# Minibinder variants against an RNA-binding S4 domain-containing protein

The target is RNA-binding S4 domain-containing protein, from a Planctomycetota bacterium.

Target sequence: MSEQLDGQGKRYITLAQFLKMIQAAESGGAAKALARTGGASVNGERETRPGRKLHHGTTVTIGGTTHTVDLTPKAEKPQKPGETQEAP

Starting minibinder sequence: SELSAEEQALFEELVEEVAERGVRSENDLYNRSYARIERLAGRRFRRLIRRGEIDASLSDDELELKLYDLIDDIADRVAPRVYRRYLRRKARRQ

Folding the sequences together gives this model.
């Protein structure tokens, strides 16, 4: 997932991209079709726009399951046990 | 800010449609108008590519995001205006 920024510099993912990422759809075309048919809700409200921008913390409900959009940068990866000895 | 001629025509069409059929929320209006906005955006997108204002050599994903940005720009100029008009008319009838 390449970094995508809206006009205010905020990270986002589109609804279609999100549906594909969580495997609610098998392809970009299927994700767009799923969105257009009203299969998803965003923050509790029906959403049919495949290009709807979703920001960190947005919830998406599809198929009775609610997912939370997580756009945490990868630089915040978990610490490994052997990394504690990096001294200045 | 100001609507283009195409956006103004869409605005007028939607004002009449929601006056006749109603609309449940601003989000419902965005959803109902999406196909028409997408067609308008598609025409502009192709024009911008022909003019070289959008780099046609970008990946399909990057081009799709630019198309979605254009759709959002049009929607955000048109839909809130339609919805505010609808709410004002609805309030006057009560």
């Amino acid at each position: 997932m390449s970094e995508q920024l809206d006009g205010q510099g905020k990270r986002y993912i589109t609804l279609a991209q999100f549906l594909k990422m969580i495997q609610a759809a098998e392809s970009g075309g299927a994700a767009k079709a799923l969105a257009r048919t009203g299969g998803a809700s965003v923050n509790g409200e029906r959403e049919t726009r495949p290009g709807r921008k979703l920001h960190h913390g947005t919830t998406v409900t599809i198929g009775g399951t609610t997912h939370t959009v997580d756009l945490t940068p990868k630089a915040e990866k978990p610490q490994k046990p052997g990394e504690t000895q990096e001294a200045p | 800010s100001e609507l283009s001629a195409e956006e103004q025509a869409l605005f007028e069409e939607l004002v009449e449609e929601v006056a006749e059929r109603g609309v449940r929320s601003e989000n419902d209006l965005y959803n109902r108008s999406y196909a028409r906005i997408e067609r308008l955006a598609g025409r502009r997108f192709r024009r911008l590519i022909r003019r070289g204002e959008i780099d046609a050599s970008l990946s399909d994903d990057e081009l799709e995001l630019k198309l979605y940005d254009l759709i959002d720009d049009i929607a955000d100029r048109v839909a809130p205006r339609v919805y505010r008009r609808y709410l004002r008319r609805k309030a006057r009838r009560q």

All structures here are computed, and so is each effect on binding, judged from how a structure prediction model rates the interface; nothing has been measured.

## Y30K/E64D/D72K

The parent, meaning the best design so far, is the starting minibinder. Its Y30, on helix 2, packs against target R49. On helix 3, E64 forms a salt bridge with target K32, and D72 forms one with target K53.

Tell me whether the Y30K/E64D/D72K variant is predicted to gain or lose affinity for the target.

Prediction: It loses affinity, by a large margin, and the parent stays. The model finds no reliable placement for the variant, so no new contacts can be read. D72K is a plausible contributor, since it swaps an acid for a base close to K53, but the three mutations are not separated.

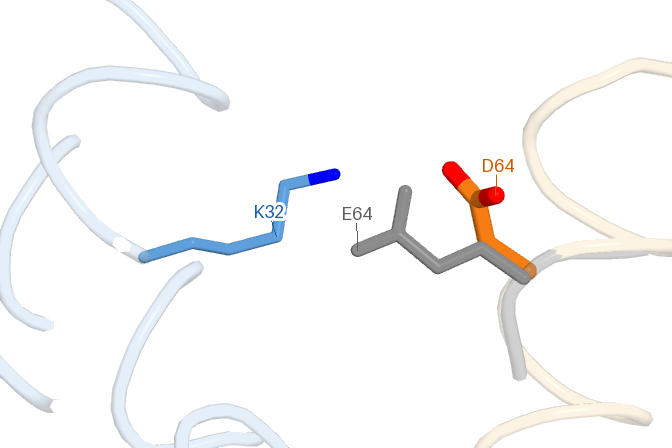
Close-up of E64D near target residue K32, with the variant laid onto the earlier design's pose; the old side chain is gray, the new one orange and the target's residues blue. These views use one predicted model apiece and draw its polar contacts as dashes; only those that persist from model to model count as bonds in the text.

## S25T/Y30I/L65S/D69Y

In the parent, loop residue S25 hydrogen-bonds to target E45 and Y30 packs on R49. On helix 3, L65 packs on target Q4, and D69 has a salt bridge with K53.

Quick sanity check on S25T/Y30I/L65S/D69Y: gain, loss, or wash?

Prediction: Loss, and a large one; the parent is kept. T25 keeps the E45 hydrogen bond and I30 still packs on R49, but S65 finds no lasting partner and Y69 only grazes target Y12. Salt bridges from E38 to R36 and E64 to K32 also vanish, as does Y68's packing on T14. New contacts from Y34 to R36, and from D72 and D76 to R49, don't make up for it. Losing the acid at 69 probably hurts, as tyrosine cannot pair with K53 by charge.

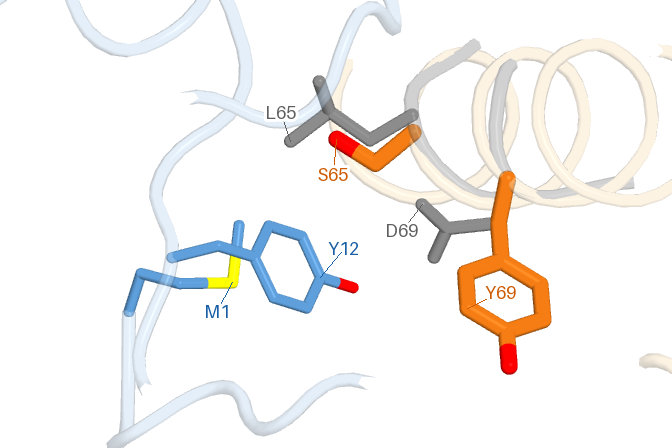
Close-up of L65S and D69Y near target residues M1 and Y12, with the old binder laid onto the new pose.

## N27F/L65Y

N27, on helix 2, packs on target E45 and hydrogen-bonds to R49 and to the backbone of R46. L65 packs on Q4.

Would ordering N27F/L65Y give me a better binder than I have now?

Prediction: No, a far worse binder, so the parent is unchanged. The modelled complex is too uncertain to show what F27 or Y65 would touch. A likely factor is that phenylalanine has no polar group to replace asparagine's hydrogen bonds.

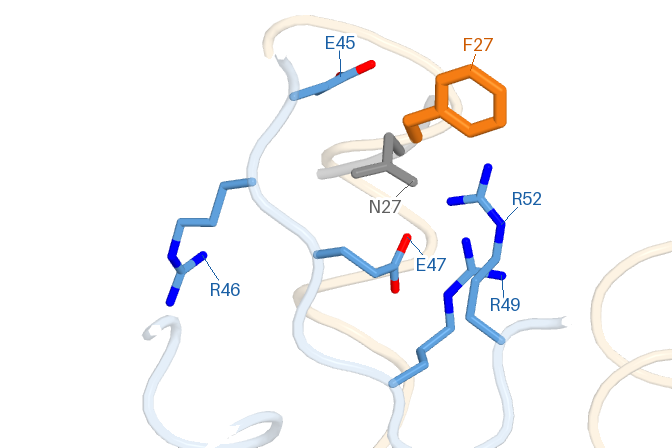
Close-up of N27F near target residues E45, R46, E47, R49 and R52, with the variant laid onto the earlier design's pose.

## N31Q/E38Q

Both positions are on helix 2. N31 hydrogen-bonds to T48 and to the backbones of R46 and T48, and also packs on T48. E38 makes a salt bridge with target R36.

Tell me whether the N31Q/E38Q variant is predicted to gain or lose affinity for the target.

Prediction: It loses affinity, heavily, and isn't carried forward. No trustworthy pose emerges. Q38 is neutral, so it cannot keep the salt bridge with R36; the longer side chain at 31 may matter too, and the pair can't be untangled.

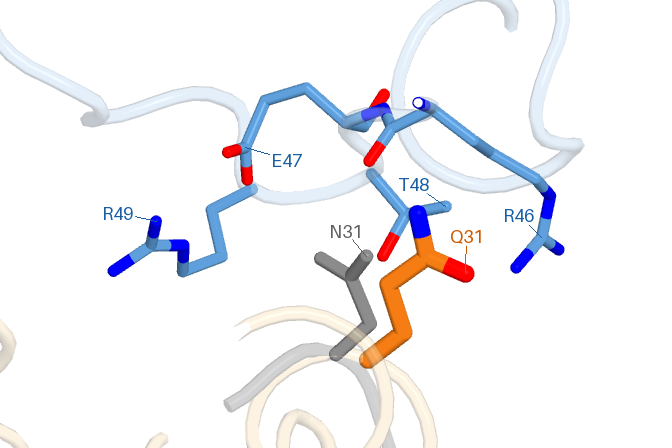
Close-up of N31Q near target residues R46, E47, T48 and R49, with the variant laid onto the earlier design's pose.

## F11Y/R24S/Y30K/A75Q

F11, on helix 1, and A75, on helix 3, have no steady contact with the target. Loop residue R24 sits near target R46, like charge beside like charge. Y30 packs on R49.

Quick sanity check on F11Y/R24S/Y30K/A75Q: gain, loss, or wash?

Prediction: Gain, a clear one, and all four mutations pass into the new parent. Q75 now hydrogen-bonds to R49 and packs on it, while N27 gains a hydrogen bond to E47. K30 still packs on R49 despite the matching charge. Y11 and S24 have no steady contact. The polar reach of Q75 and the removal of R24's charge both fit the gain, though neither is tested alone.

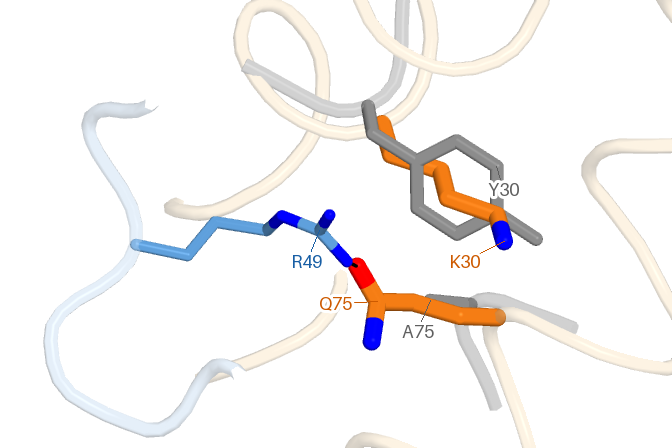
Close-up of Y30K and A75Q near target residue R49.

## D28E/K30W/A35D/Q75G

In this parent, D28 on helix 2 only grazes E45, and A35, also on helix 2, touches nothing steadily. K30 packs on R49, and Q75 both packs on R49 and hydrogen-bonds to it.

Would ordering D28E/K30W/A35D/Q75G give me a better binder than I have now?

Prediction: No, a worse binder, and the parent stays. W30 packs on R49 and D35 forms a salt bridge with R36, but E28 and G75 have no steady contact. E38 pairs with K32, where E64 used to; hydrogen bonds from S25 to E45 and N27 to E47 are gone. Glycine has no side chain with which to replace Q75's contacts, which may be part of the cost.

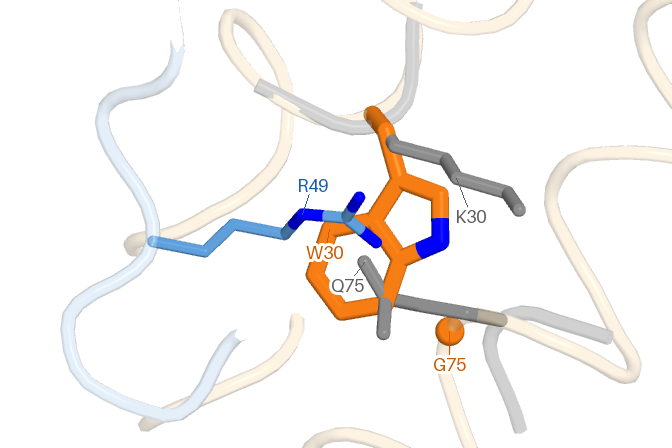
Close-up of K30W and Q75G near target residue R49.

## A35P/K90R

A35 is on helix 2 and K90 is far along helix 3. Neither touches the target steadily.

Tell me whether the A35P/K90R variant is predicted to gain or lose affinity for the target.

Prediction: It gains affinity, and both mutations join the parent. P35 and R90 still make no steady contact. The one new contact is a hydrogen bond from Y34 to the backbone of G51. Proline at 35 could have shifted its neighbor, but the contacts do not establish that.

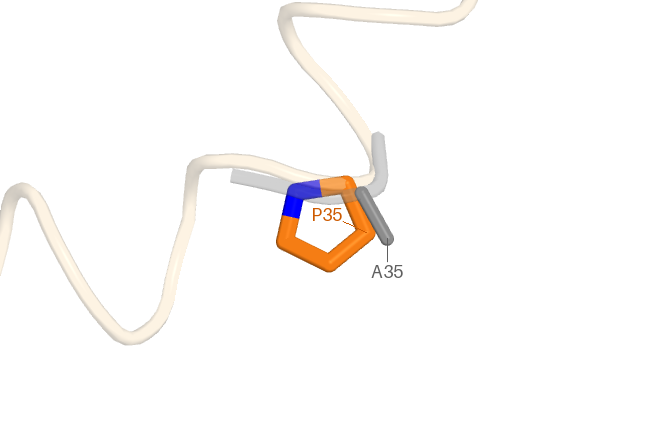
Close-up of A35P, with no target residue close enough to be drawn.

## K30W/N31S/L65E

K30 packs on R49. N31 hydrogen-bonds to T48, R49 and the backbones of R46 and T48, and packs on T48. L65 packs on Q4.

Quick sanity check on K30W/N31S/L65E: gain, loss, or wash?

Prediction: Loss, again large, with the parent retained. The model cannot settle on a pose, so the new side chains have no readable contacts. L65E is one likely contributor, because it puts a charge where an apolar side chain had packed.

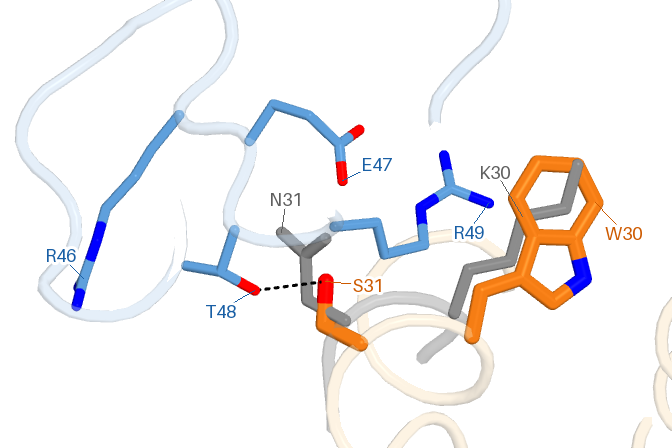
Close-up of N31S and K30W near target residues R46, E47, T48 and R49.

## E16D/R44Q/L65D/Q75A

E16 on helix 1 and R44 on helix 2 have no steady contact. L65 packs on Q4, and Q75 packs on and hydrogen-bonds to R49.

Would ordering E16D/R44Q/L65D/Q75A give me a better binder than I have now?

Prediction: No, a much worse binder; the parent holds. The predicted placement is unreliable. Aspartate at 65 is both smaller than leucine and charged, a poor replacement for apolar packing, while A75 cannot hydrogen-bond through its side chain. Either could contribute.

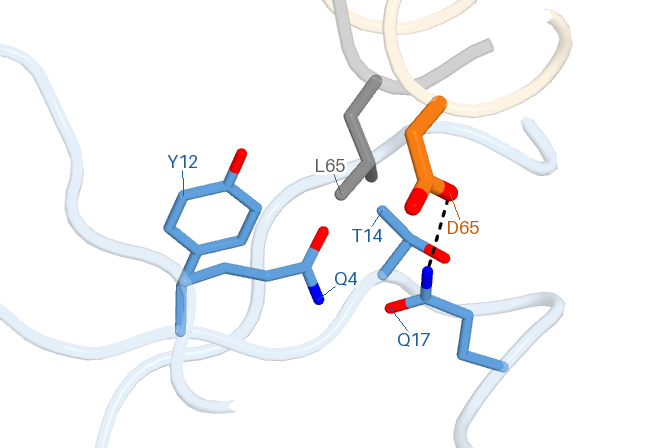
Close-up of L65D near target residues Q4, Y12, T14 and Q17.

## K30Y/E38D/L65F/Y68E

K30 packs on R49, E38 pairs with R36 and L65 packs on Q4. Y68, on helix 3, packs on target T14 and G51.

Tell me whether the K30Y/E38D/L65F/Y68E variant is predicted to gain or lose affinity for the target.

Prediction: It loses affinity, by a wide margin, and the parent remains. The model offers no dependable view of the new contacts. Y68E probably counts against it, trading a broad aromatic ring for a charged chain, although three other mutations came along.

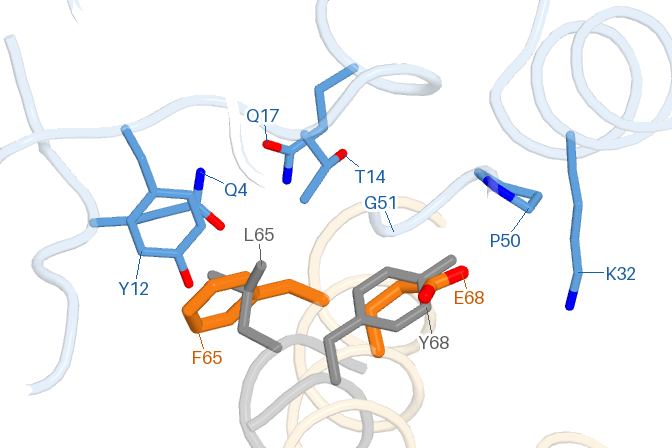
Close-up of Y68E and L65F near target residues Q4, Y12, T14, Q17, K32, P50 and G51.

## D28E/K30Y/R51Q/S57N

K30 packs on R49. D28 and R51 on helix 2, and S57 in a loop, have no steady contact.

Quick sanity check on D28E/K30Y/R51Q/S57N: gain, loss, or wash?

Prediction: Wash, so the parent is kept. E28 forms a salt bridge with R46 and Y30 packs on R49; Q51 and N57 touch nothing steadily. Against that, S25 loses its hydrogen bond to E45, N27 its packing on E45, and N31 its hydrogen bond to R49. The new charge pair may offset those losses.

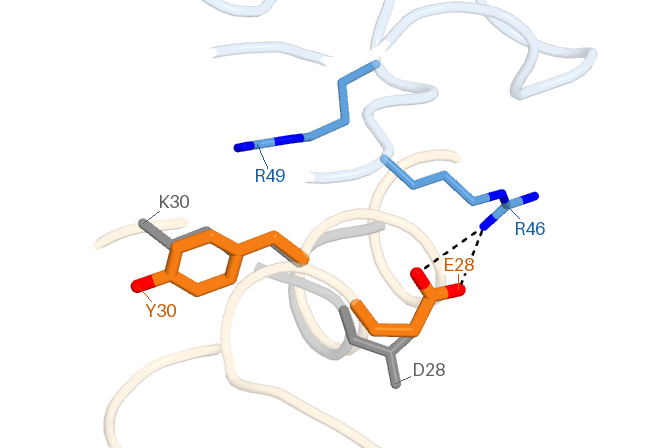
Close-up of K30Y and D28E near target residues R46 and R49.

## R32Q/D61E

R32, on helix 2, and D61, on helix 3, lack steady target contacts.

Would ordering R32Q/D61E give me a better binder than I have now?

Prediction: No, an equivalent binder, and the parent does not change. Q32 stays without a contact, and the longer E61 just reaches the edges of Q4 and Q17. So little contact is consistent with so little effect.

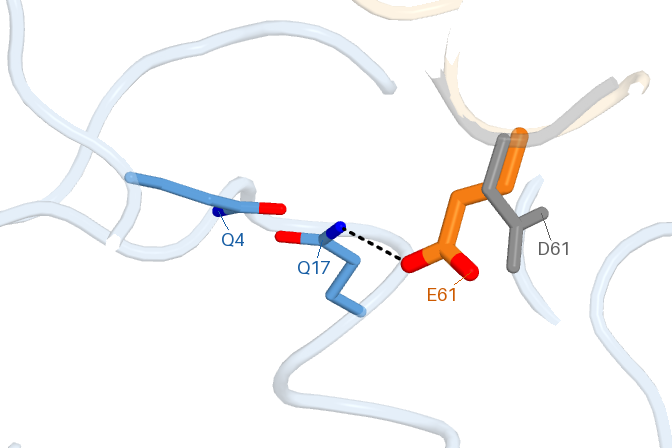
Close-up of D61E near target residues Q4 and Q17.

## E16R/V23P/I37V

E16 on helix 1, V23 in a loop and I37 on helix 2 all lack steady contact with the target.

Tell me whether the E16R/V23P/I37V variant is predicted to gain or lose affinity for the target.

Prediction: It gains affinity, and all three mutations enter the parent. None of the new residues touches the target steadily, and Y34 even loses its hydrogen bond to the backbone of G51. The contacts do not explain this gain.

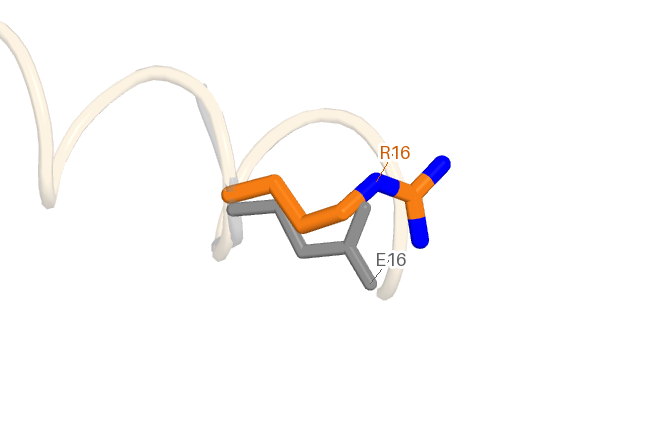
Close-up of E16R, with no target residue close enough to be drawn.

## D28E/Y34R/L65A

D28 barely meets E45. Y34, on helix 2, packs on R49 and P50, and L65 packs on Q4.

Quick sanity check on D28E/Y34R/L65A: gain, loss, or wash?

Prediction: Loss, a large one, leaving the parent in place. No pose is firm enough to interpret. Y34R likely contributes by bringing a positive charge toward R49 in place of an aromatic ring, but L65A also strips away apolar bulk.

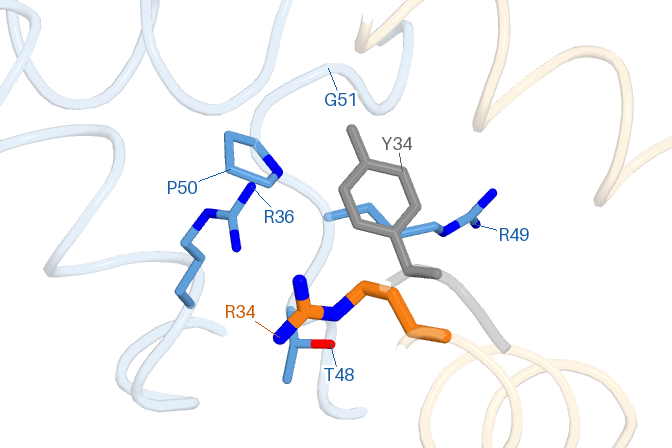
Close-up of Y34R near target residues R36, T48, R49, P50 and G51.

## N31E/E64D/D69K

N31 hydrogen-bonds to T48, R49 and the backbones of R46 and T48, and packs on E47. E64 pairs with K32, and D69 with K53.

Would ordering N31E/E64D/D69K give me a better binder than I have now?

Prediction: No, a far worse binder, and the parent stays. E31 gains a salt bridge with R49 and keeps hydrogen bonds to T48, but sits near the like-charged E47. D64 retains the K32 salt bridge, whereas K69 has no steady contact. S25 and N27 lose their contacts with E45, and N27 its hydrogen bond to E47. Reversing the charge at 69, near K53, is a likely part of the loss.

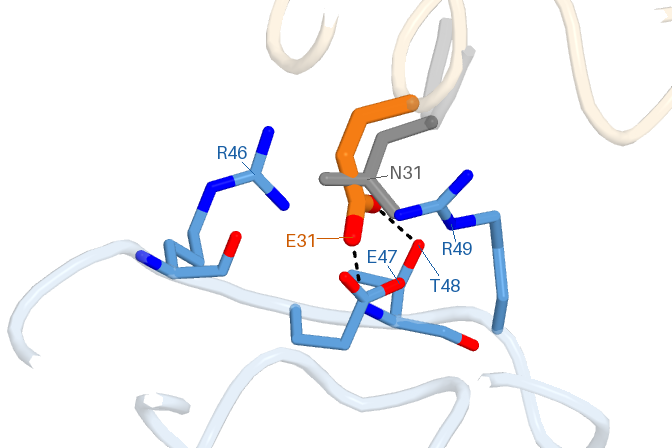
Close-up of N31E near target residues R46, E47, T48 and R49.

## N27W/E64Y

N27 packs on E45 and hydrogen-bonds to E47 and R49. E64 has its salt bridge with K32.

Tell me whether the N27W/E64Y variant is predicted to gain or lose affinity for the target.

Prediction: It loses affinity, severely, so neither mutation is kept. W27 packs on R49 and R52, Y64 packs on K32, and D61 gains a salt bridge with K20. Lost are the hydrogen bonds from S25 to E45 and N31 to R49, and Y68's packing on T14. Bulky tryptophan probably disturbs a spot that suits a small polar residue.

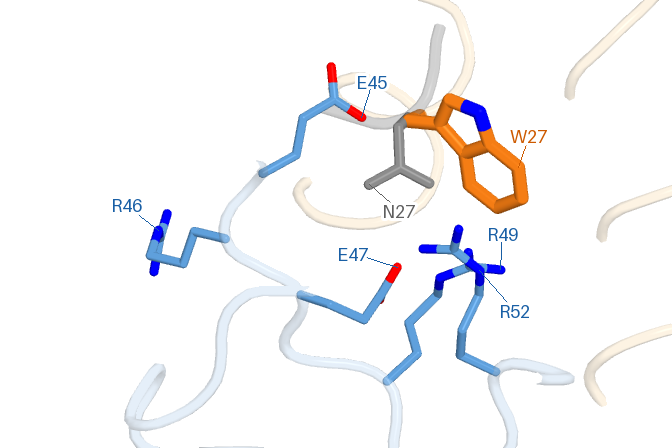
Close-up of N27W near target residues E45, R46, E47, R49 and R52.

## E38R/E64S/Y68F/D72N

Three acids are involved: E38 pairs with R36, E64 with K32 and D72 with K53. Y68 packs on T14 and G51.

Quick sanity check on E38R/E64S/Y68F/D72N: gain, loss, or wash?

Prediction: Loss, and a large one; the parent survives. The model gives no settled pose. Removing three negative charges opposite a basic surface is the likeliest reason, and R38 would even face R36 with like charge. The part played by Y68F cannot be told.

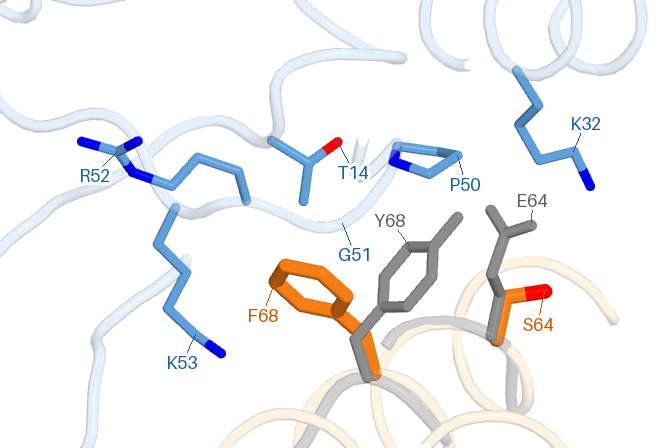
Close-up of Y68F and E64S near target residues T14, K32, P50, G51, R52 and K53, with the variant laid onto the earlier design's pose.

## L3E/L65D/L67Y/Q75A

L3, in a loop, and L67, on helix 3, have no steady target contact. L65 packs on Q4, and Q75 hydrogen-bonds to R49.

Would ordering L3E/L65D/L67Y/Q75A give me a better binder than I have now?

Prediction: No, a far worse binder, and the parent is untouched. Its placement on the target is too doubtful to read. As before, a small charged residue at 65 is a poor match for leucine's apolar packing, but the other mutations may share the blame.

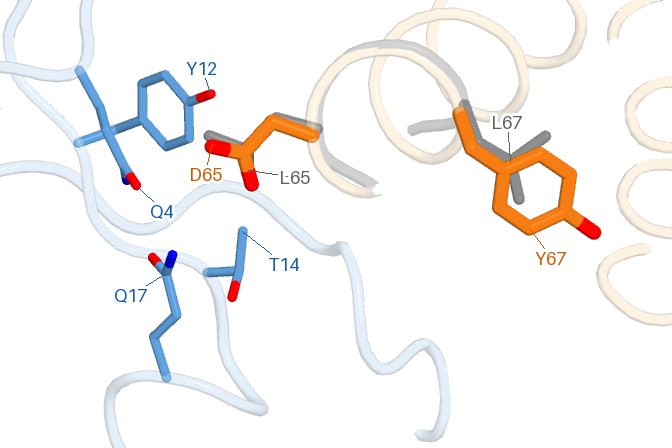
Close-up of L65D and L67Y near target residues Q4, Y12, T14 and Q17, with the variant laid onto the earlier design's pose.

## N27W/N31Q/Y34E/L65T

N27 packs on E45 and hydrogen-bonds to E47 and R49. N31 bonds to T48, R49 and the backbones of R46 and T48, and packs on E47. Y34 packs on R49 and P50, and L65 on Q4.

Tell me whether the N27W/N31Q/Y34E/L65T variant is predicted to gain or lose affinity for the target.

Prediction: It loses affinity, by a large margin, and the parent stands. No credible pose comes out. All four positions had contacts to lose; Y34E, for one, gives up the aromatic ring that packed on R49 and P50.

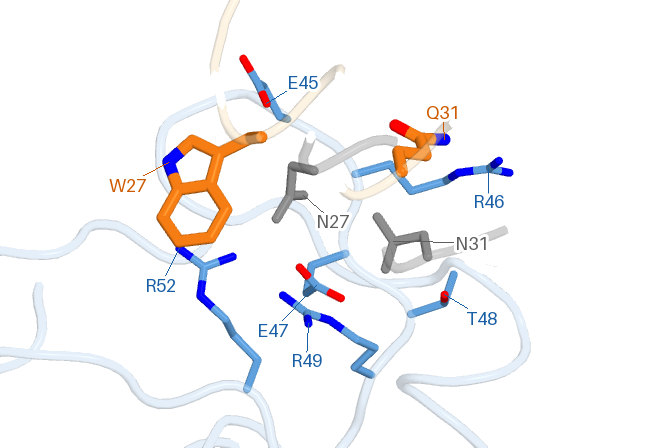
Close-up of N27W and N31Q near target residues E45, R46, E47, T48, R49 and R52.

## The best design

The last parent is the overall best, predicted to be far better than the start. It carries E16R, F11Y, V23P, R24S, Y30K, A35P, I37V, A75Q and K90R.

Final minibinder sequence: SELSAEEQALYEELVREVAERGPSSENDLKNRSYPRVERLAGRRFRRLIRRGEIDASLSDDELELKLYDLIDDIQDRVAPRVYRRYLRRRARRQ

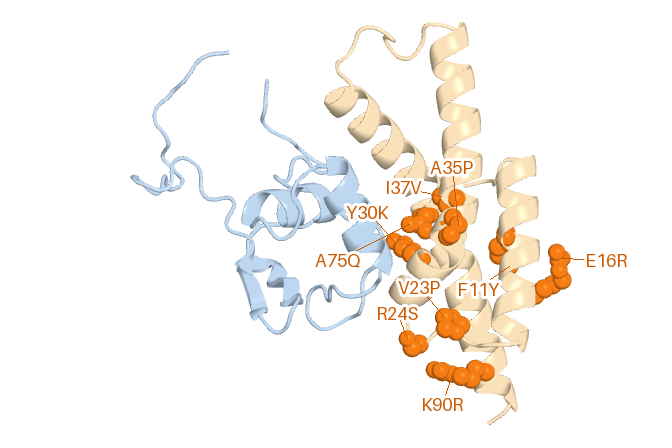
The whole final complex, with the target pale blue, the binder pale orange and the side chains that differ from the start shown as orange spheres.

## What does this target want from a binder?

The predictions favor acids on the binder opposite the target's basic residues: E38 for R36, E64 for K32, and D69 and D72 for K53. Every variant that changes one of these is predicted to be far worse, including those with conservative swaps, though always alongside other mutations. E64D can keep its salt bridge, so the shorter acid is not clearly at fault.

Around target residues 45 to 49, they favor small polar side chains: N27 and N31, with S25 beside them. Aromatic residues at 27, and Q, S or E at 31, appear only in variants with large predicted losses.

Leucine at 65 and tyrosine at 34 and 68 are also best left alone. Polar, charged, smaller and aromatic replacements at 65 all come with large losses, but never by themselves.

Position 30 is more forgiving: lysine and tyrosine can both pack on R49. Glutamine at 75 adds a contact to that same arginine, and variants with G or A there do worse, again in company.

Finally, predicted gains also come with mutations away from the interface, such as A35P/K90R and E16R/V23P/I37V. The contacts don't show why, so these are worth testing singly before drawing a rule.